# Designing a minibinder against a SufE family protein

The target is a SufE family protein from unclassified Opitutaceae.

Target sequence: MTVRDLQHQLIEDYGFIENRQERLGAIVDAARTQPTFSEDERNETHLVPGCTSRVWLIGEYTEGVCRFRSDCDSPMVRGLVALLCKSYDGVAPADAASTASAVLEELGVTRDLSPTRQNGLAAVRQRIAALARGWM

Starting minibinder: MRRRRFKESFRRKYEIVLRIMERVLKRLRRRGPESSRALDEAFDKFEDAFFLNPPPDEEEFQALFDEFMEAAKKQ

Here is the predicted structure of the unmutated complex.
């Protein structure tokens, strides 16, 4: 799977919900069902620099593919970061490093965010790319 | 009963409020490239409260909205 393939699937999965706030609600609800990080996983090593909200990100590389998991106490941020991470989950490191997922922009969920939250999402993208470059 | 109607009525009321706050934030951002930290924090607190399950009560929402409006006046 490529980042392009994953974002396309995600855009289609959520694109049936035409109302933007209902679409955001679905994104947040999906993240609510995912396991939260343990206290051991919520550490300084996993913390994403440059985020005002505390965002933890764990990247793993096994058998040629990346896997990304995340957590955050803000339900809105947790939902958006989880969706972004799904765009990169199971892809080759070169793809994760070089291809920016448009999933959040295409679903219309970023244009109404505060500048603080927009900057936090950019920081998460930069961290994903940095982790992926380390596995190339 | 109260939980069922409260949740639906609550979503409609505060969805409208959230949209108004989003427009105010966008307008203030167009005046200059930076929002104040206080404005961003107030908006983000209201937005997170909207997505909590269960949501906070109406008095708490009003306080969060008032905090946003106070921050917006200082821009």
């Amino acid at each position: 799977m490529t980042v392009r393939d994953l974002q396309h699937q995600l855009i289609e999965d959520y694109g049936f919900i035409e109302n933007r706030q209902e679409r955001l609600g679905a994104i947040v609800d999906a993240a609510r069902t995912q396991p939260t990080f343990s206290e051991d996983e919520r550490n300084e090593t996993h913390l994403v620099p440059g985020c005002t909200s505390r965002v933890w990100l764990i990247g793993e590389y096994t058998e040629g593919v990346c896997r990304f998991r995340s957590d955050c106490d803000s339900p809105m941020v947790r939902g958006l970061v989880a969706l972004l991470c799904k765009s990169y989950d199971g892809v080759a490191p070169a793809d994760a490093a070089s291809t920016a997922s448009a999933v959040l922009e295409e679903l219309g969920v970023t244009r109404d965010l505060s500048p603080t939250r927009q900057n936090g999402l950019a920081a998460v993208r930069q961290r994903i790319a940095a982790l992926a470059r380390g596995w190339m | 009963m109260r939980r069922r109607r409260f949740k639906e009525s609550f979503r409609r009321k505060y969805e409208i409020v959230l949209r108004i706050m989003e427009r105010v934030l966008k307008r203030l951002r167009r005046r200059g490239p930076e929002s104040s930290r206080a404005l961003d924090e107030a908006f983000d607190k209201f937005e997170d409260a909207f997505f909590l399950n269960p949501p906070p009560d109406e008095e708490e929402f009003q306080a969060l909205f008032d905090e946003f409006m106070e921050a917006a006046k200082k821009q």

All structures and outcomes here are computed rather than measured, with each effect obtained by comparing predicted complexes.

## The first two helices

Problem: How does the starting binder fare with E15L in helix 1 and D40L in helix 2?

Solution: The pair is predicted to be tolerated, and the starting design remains the running best. Binder E15 rests against target Q21, whereas L15 finds no lasting partner. Binder D40 touches target S114 and hydrogen-bonds to T116, while L40 lies against target T52. The binder also docks differently, so the tie says little about leucine in the original arrangement.

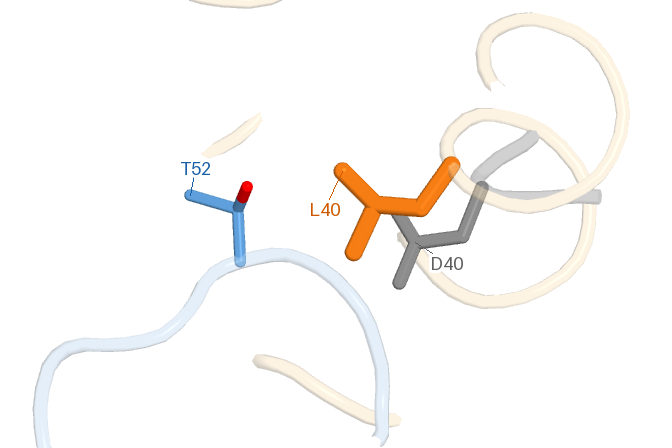
D40L near target T52, with the old side chain gray, the new one orange and target residues blue. Throughout, dashed lines are the polar contacts of just the one model drawn; the text counts only contacts that most of the models share.

Problem: What follows from K26R in helix 1 together with D44E in helix 2?

Solution: Binding is predicted to weaken sharply, and no reliable complex emerges. In the running best, K26 forms a salt bridge with target D112, and D44 hydrogen-bonds to target S114 and pairs with R117. Both substitutions preserve charge, so side-chain length or shape may matter at one or both sites.

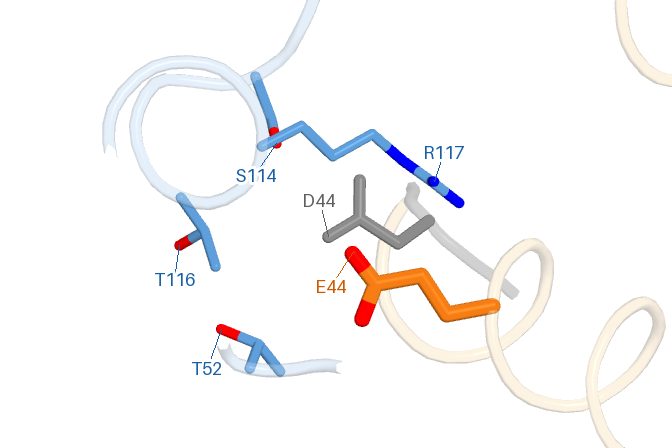
D44E with target T52, S114, T116 and R117.

Problem: Is it helpful to introduce lysines through E22K and D40K?

Solution: This variant is predicted to be severely damaging. Binder E22 sits near the like-charged target D112, so lysine might seem attractive there, but D40K also removes the aspartate that bonds to target T116. Added positive charge may suit a surface bearing R111 and R117 poorly, although the docking is too uncertain to tell.

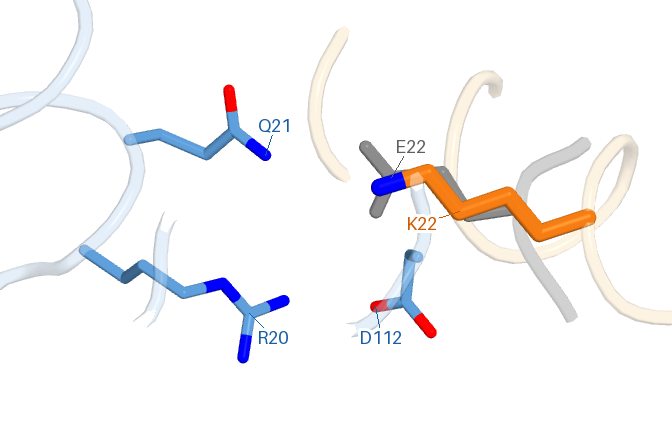
E22K with target R20, Q21 and D112.

Problem: What happens with E15D in helix 1 and F43Q in helix 2?

Solution: Predicted binding falls steeply, leaving the binder without a dependable placement. Binder E15 normally lies against target Q21, and F43 only grazes target D112 and S114. Aspartate shortens the reach and favors helices less than glutamate, but these light contacts do not explain so large a loss.

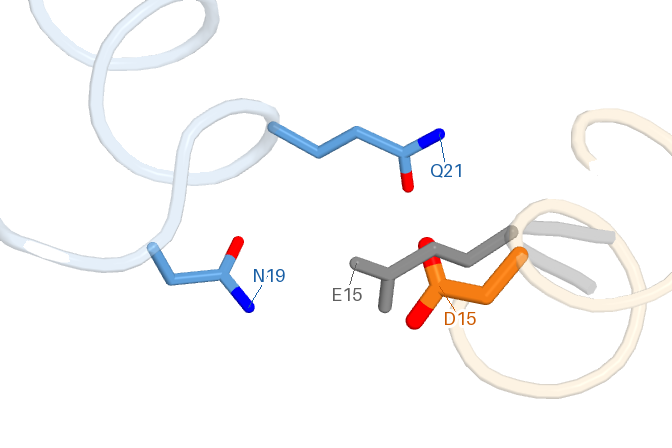
E15D with target N19 and Q21.

## The end of helix 2 and beyond

Problem: How do D48N and F51M, both in helix 2, affect the design?

Solution: Together they are predicted to be highly damaging, with no trustworthy docking. Binder D48 hydrogen-bonds to target S74 and the M76 backbone and forms a salt bridge with R117. Binder F51 covers target L24, G25, V28, P75 and M76. Losing either the charge or the broad aromatic ring could plausibly undo this region.

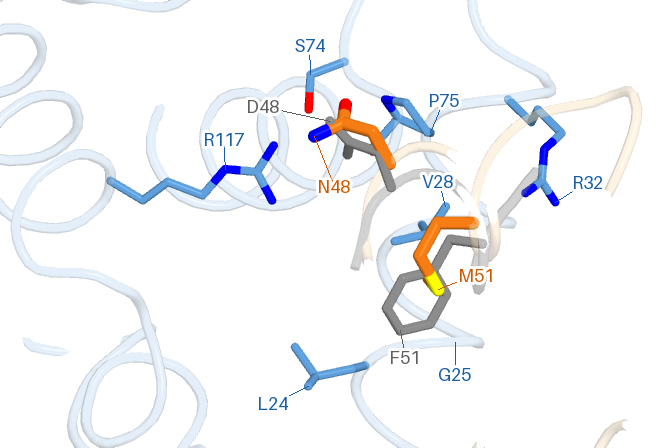
F51M and D48N with target L24, G25, V28, R32, S74, P75 and R117.

Problem: What is the effect of L52E, in the loop after helix 2, with E60S in helix 3?

Solution: The variant is predicted to strengthen binding and becomes the running best. Binder L52 only brushes target P75, while E52 brushes both P75 and R32. An acid near that arginine may be favorable, though no salt bridge appears. Position 60 stays off the interface with either residue, and its share of the gain is unknown.

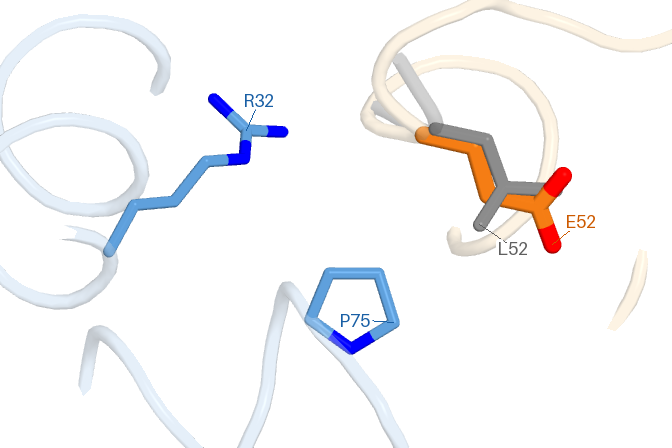
L52E with target R32 and P75.

## Around target residues 112 to 117

Problem: How does helix 2 respond to F43L and D44Y?

Solution: A large loss of binding is predicted, and the complex becomes uncertain. Binder F43 makes little contact, but D44 engages target S114 and R117. Tyrosine is much bulkier and cannot supply the salt bridge, making D44Y the likelier cause.

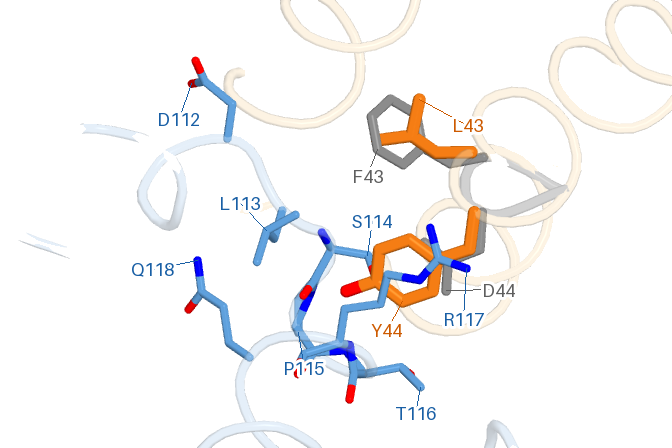
D44Y and F43L with target residues D112 through Q118.

Problem: What comes of D40Y in helix 2 and N53D in the following loop?

Solution: This pair is predicted to be advantageous and is carried forward. Binder Y40 gives up the aspartate's hydrogen bonds to target T116 and lies against S114 and P115, where proline offers a good surface for a ring. Binder D53 touches target R32 as N53 did, now with a complementary charge.

Helix 1 contacts change too. Binder L18 meets target Q21, and R29 leaves target P115 to pair with D112, while binder E22 and L25 lose their contacts with D112 and S114, respectively.

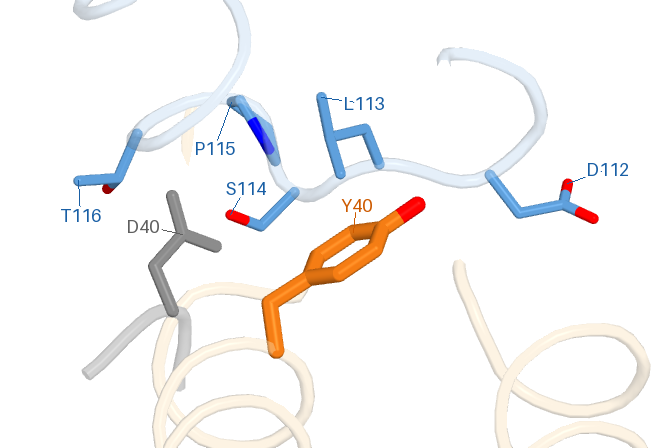
D40Y with target D112, L113, S114, P115 and T116.

Problem: Does the new running best accommodate R29T in helix 1 and D44S in helix 2?

Solution: These substitutions are predicted to weaken binding greatly, and the model cannot place the binder with confidence. Binder R29 pairs with target D112, and binder D44 with target R117. Short, neutral hydroxyl side chains can sustain neither salt bridge, which probably accounts for the loss.

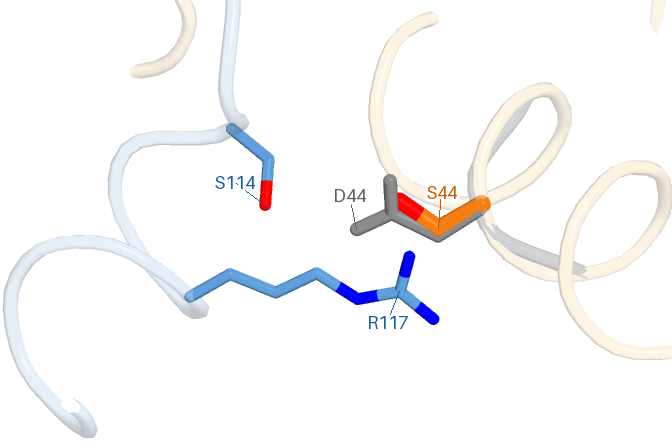
D44S with target S114 and R117.

Problem: What if helix 2 takes A38Q along with the reversion Y40D?

Solution: Predicted binding weakens. Binder D40 regains its hydrogen bonds to target T116, and binder E22 and L25 recover their earlier contacts, but the links from L18 to target Q21 and R29 to target D112 disappear. Position 38 makes no steady contact with either residue. This suggests that Y40 supports the more favorable arrangement, although an effect of A38Q cannot be excluded.

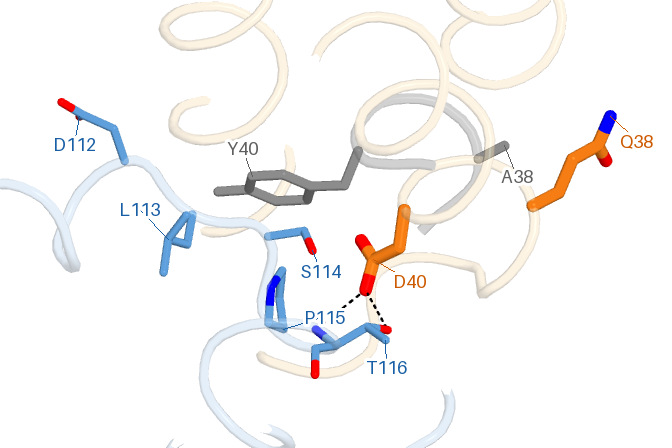
Y40D and A38Q with target D112, L113, S114, P115 and T116.

## Helix 1 and its neighbors

Problem: How do R19E and R29G, both in helix 1, compare with the running best?

Solution: The combination is predicted to be damaging. Binder position 19 is marginal, with arginine skimming target N19 and Q21 and glutamate skimming only Q21. G29 loses the salt bridge to target D112 and may also loosen the helix. A new backbone hydrogen bond between binder E15 and target Q21 apparently fails to compensate.

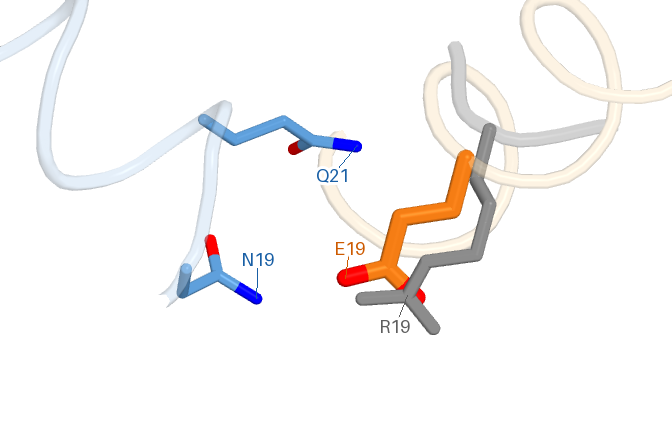
R19E with target N19 and Q21.

Problem: What do L18I in helix 1 and E47D in helix 2 do?

Solution: They are predicted to weaken binding drastically, with no settled docking. Binder L18 lies against target Q21, while E47 touches target M76 and pairs with R117. Aspartate may be too short for that role, and isoleucine's branch near the backbone may fit poorly at 18.

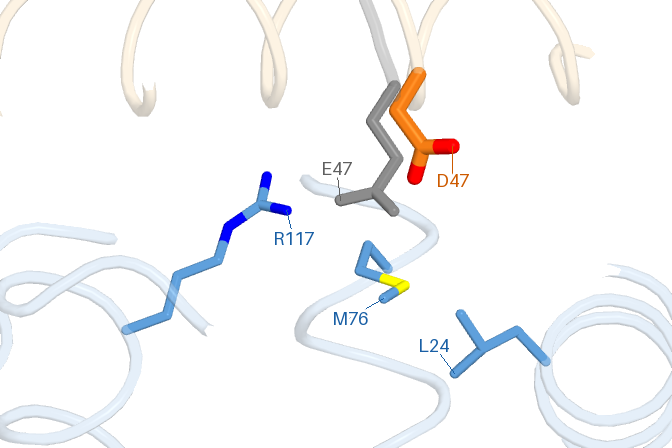
E47D with target L24, M76 and R117.

Problem: What happens when L18I is instead paired with the loop substitution D53G?

Solution: The predicted damage is again severe, and the placement unreliable. Glycine removes the binder side chain that meets target R32 and makes the loop more flexible. L18I is common to this variant and the previous one, which casts suspicion on isoleucine beside target Q21 without isolating it.

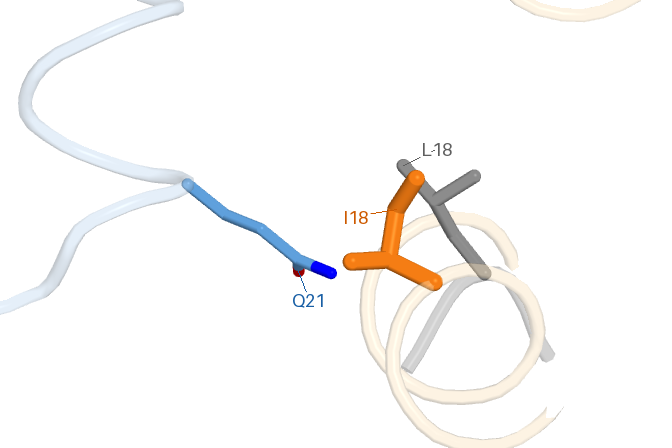
L18I with target Q21.

## The middle of helix 2

Problem: How does the binder fare with aromatic residues from R19Y and D44F?

Solution: Binding is predicted to be far weaker, with no credible complex. Binder R19 hardly reaches the target, so attention falls on D44. Phenylalanine offers neither a hydrogen bond to target S114 nor a charge for R117.

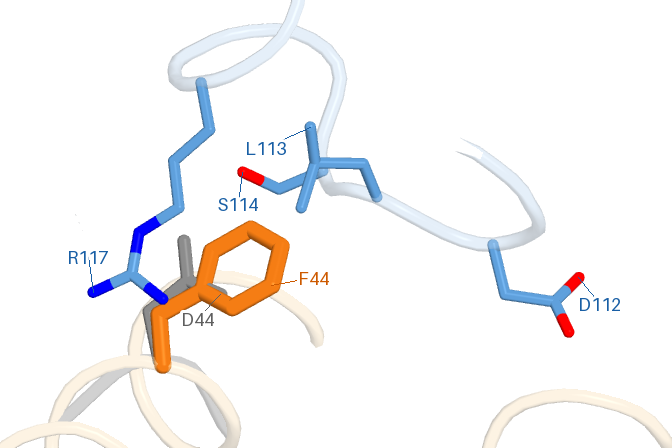
D44F with target D112, L113, S114 and R117.

Problem: What is the result of combining K26I in helix 1 with D44Y?

Solution: This pairing is predicted to be very damaging and yields no clear docking. Isoleucine cannot keep binder K26's salt bridge to target D112, and tyrosine cannot keep D44's to target R117. D44Y has now fared badly alongside different partners, consistent with a need for a small acid there.

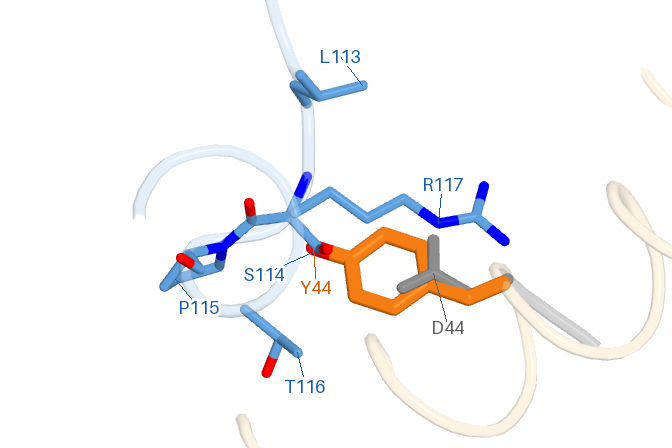
D44Y with target L113, S114, P115, T116 and R117.

Problem: What follows from D44V and E47K, about a helical turn apart?

Solution: Predicted binding drops heavily, and the binder's position is left unresolved. Binder D44 and E47 both form salt bridges with target R117. Valine removes one negative charge and lysine reverses the other, probably leaving that arginine poorly matched.

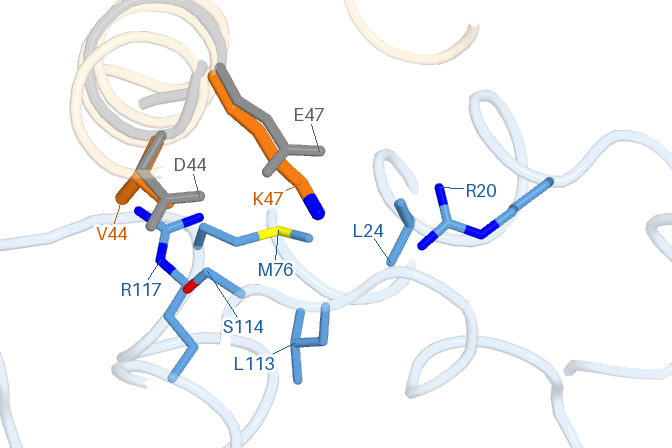
D44V and E47K with target R20, L24, M76, L113, S114 and R117.

Problem: How does F43Q perform when accompanied by R12K in helix 1?

Solution: The variant is predicted to be advantageous and takes over as the running best. Binder F43 has no steady contact by this stage, whereas Q43 hydrogen-bonds to the backbone of target D112 and rests on S114. Position 12 stays clear of the target. Elsewhere, binder K7 pairs with target D29 and binder E15 bonds to target N19, while D48 loses its bond to the target M76 backbone.

Glutamine's amide plausibly helps, but F43Q fares badly with E15D in the starting design, so any benefit seems to depend on context.

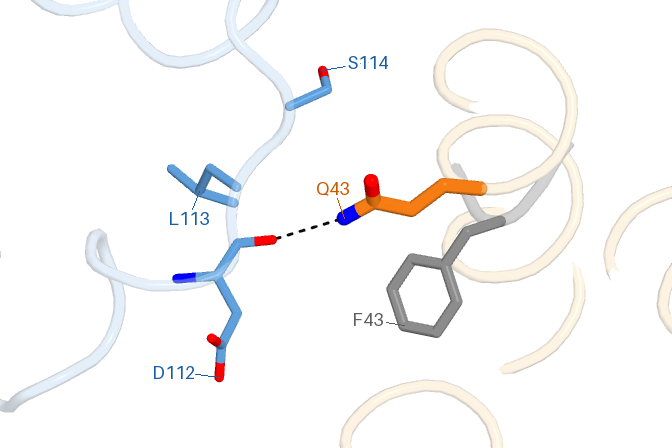
F43Q with target D112, L113 and S114.

## The start of helix 1 and position 47

Problem: What is the effect of R11H in helix 1 with E47K in helix 2?

Solution: The pair is predicted to weaken binding substantially. H11 loses binder R11's salt bridge to target D29. K47 still touches target M76 but trades the R117 salt bridge for a hydrogen bond to the target D112 backbone. Binder F51 gains contact with target P75, yet the bonds from binder K7, E15 and Q43 vanish. Either substitution could drive this wider loss.

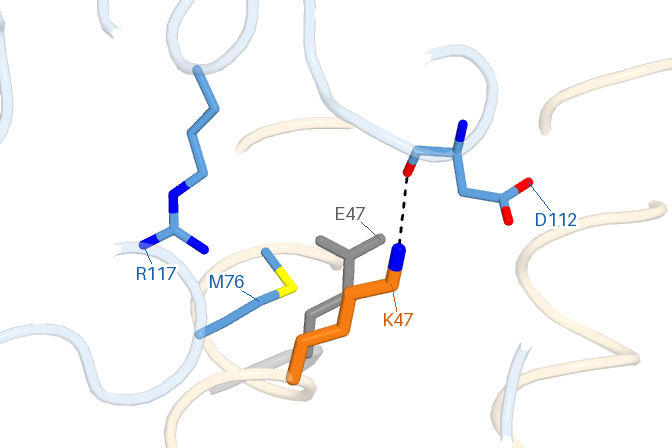
E47K with target M76, D112 and R117.

Problem: How does the design respond to K7R in helix 1 with E47Q?

Solution: These substitutions are predicted to be tolerated, and the running best is unchanged. Binder R7 keeps the salt bridge to target D29 and, like lysine, sits near the positive target R32. Q47 retains contact with target M76 and exchanges the R117 salt bridge for a bond to the target D112 backbone. A negative charge at 47 therefore appears dispensable here, provided the side chain is long enough and not positive.

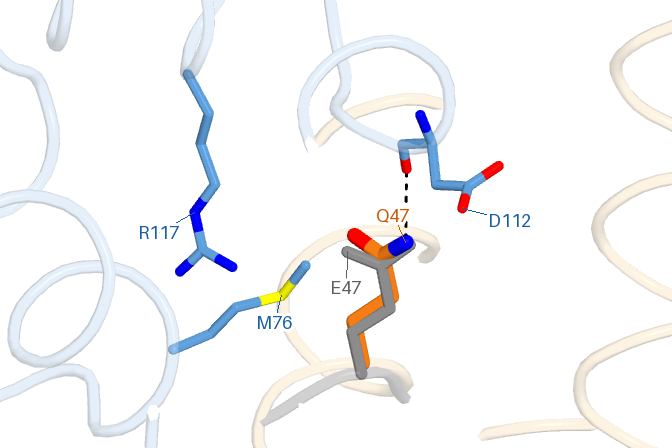
E47Q with target M76, D112 and R117.

## What this target wants

The overall best design carries R12K, D40Y, F43Q, L52E, N53D and E60S. It is predicted to bind far better than the starting design, with a confidently modelled interface.

Final sequence: MRRRRFKESFRKKYEIVLRIMERVLKRLRRRGPESSRALYEAQDKFEDAFFEDPPPDEESFQALFDEFMEAAKKQ

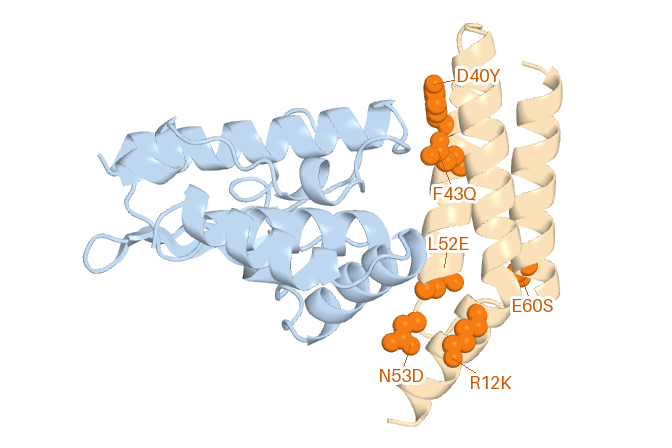
The final complex, with the target pale blue, the binder pale orange and side chains that differ from the start as orange spheres.

The predictions favor an interface centered on binder helix 2. Aspartates at 44 and 48 engage target R117 and the neighboring S114 and S74, while glutamate or glutamine at 47 reaches target M76. Binder F51 covers the nonpolar patch around target L24, V28 and M76. Tyrosine at 40 suits target S114 and P115, and glutamine at 43 can bond to the target D112 backbone. Acids at binder 52 and 53 sit near target R32.

Along helix 1, the predictions favor positive residues at 7 and 11 for target D29, arginine at 29 for target D112, glutamate at 15 for target N19, and leucine at 18 against target Q21.

They disfavor replacing binder D44, even with glutamate, shortening 47 or making it positive, introducing isoleucine at 18, removing R29, and changing D48 and F51 together. Because every variant carries paired substitutions, these preferences for individual positions remain inferences.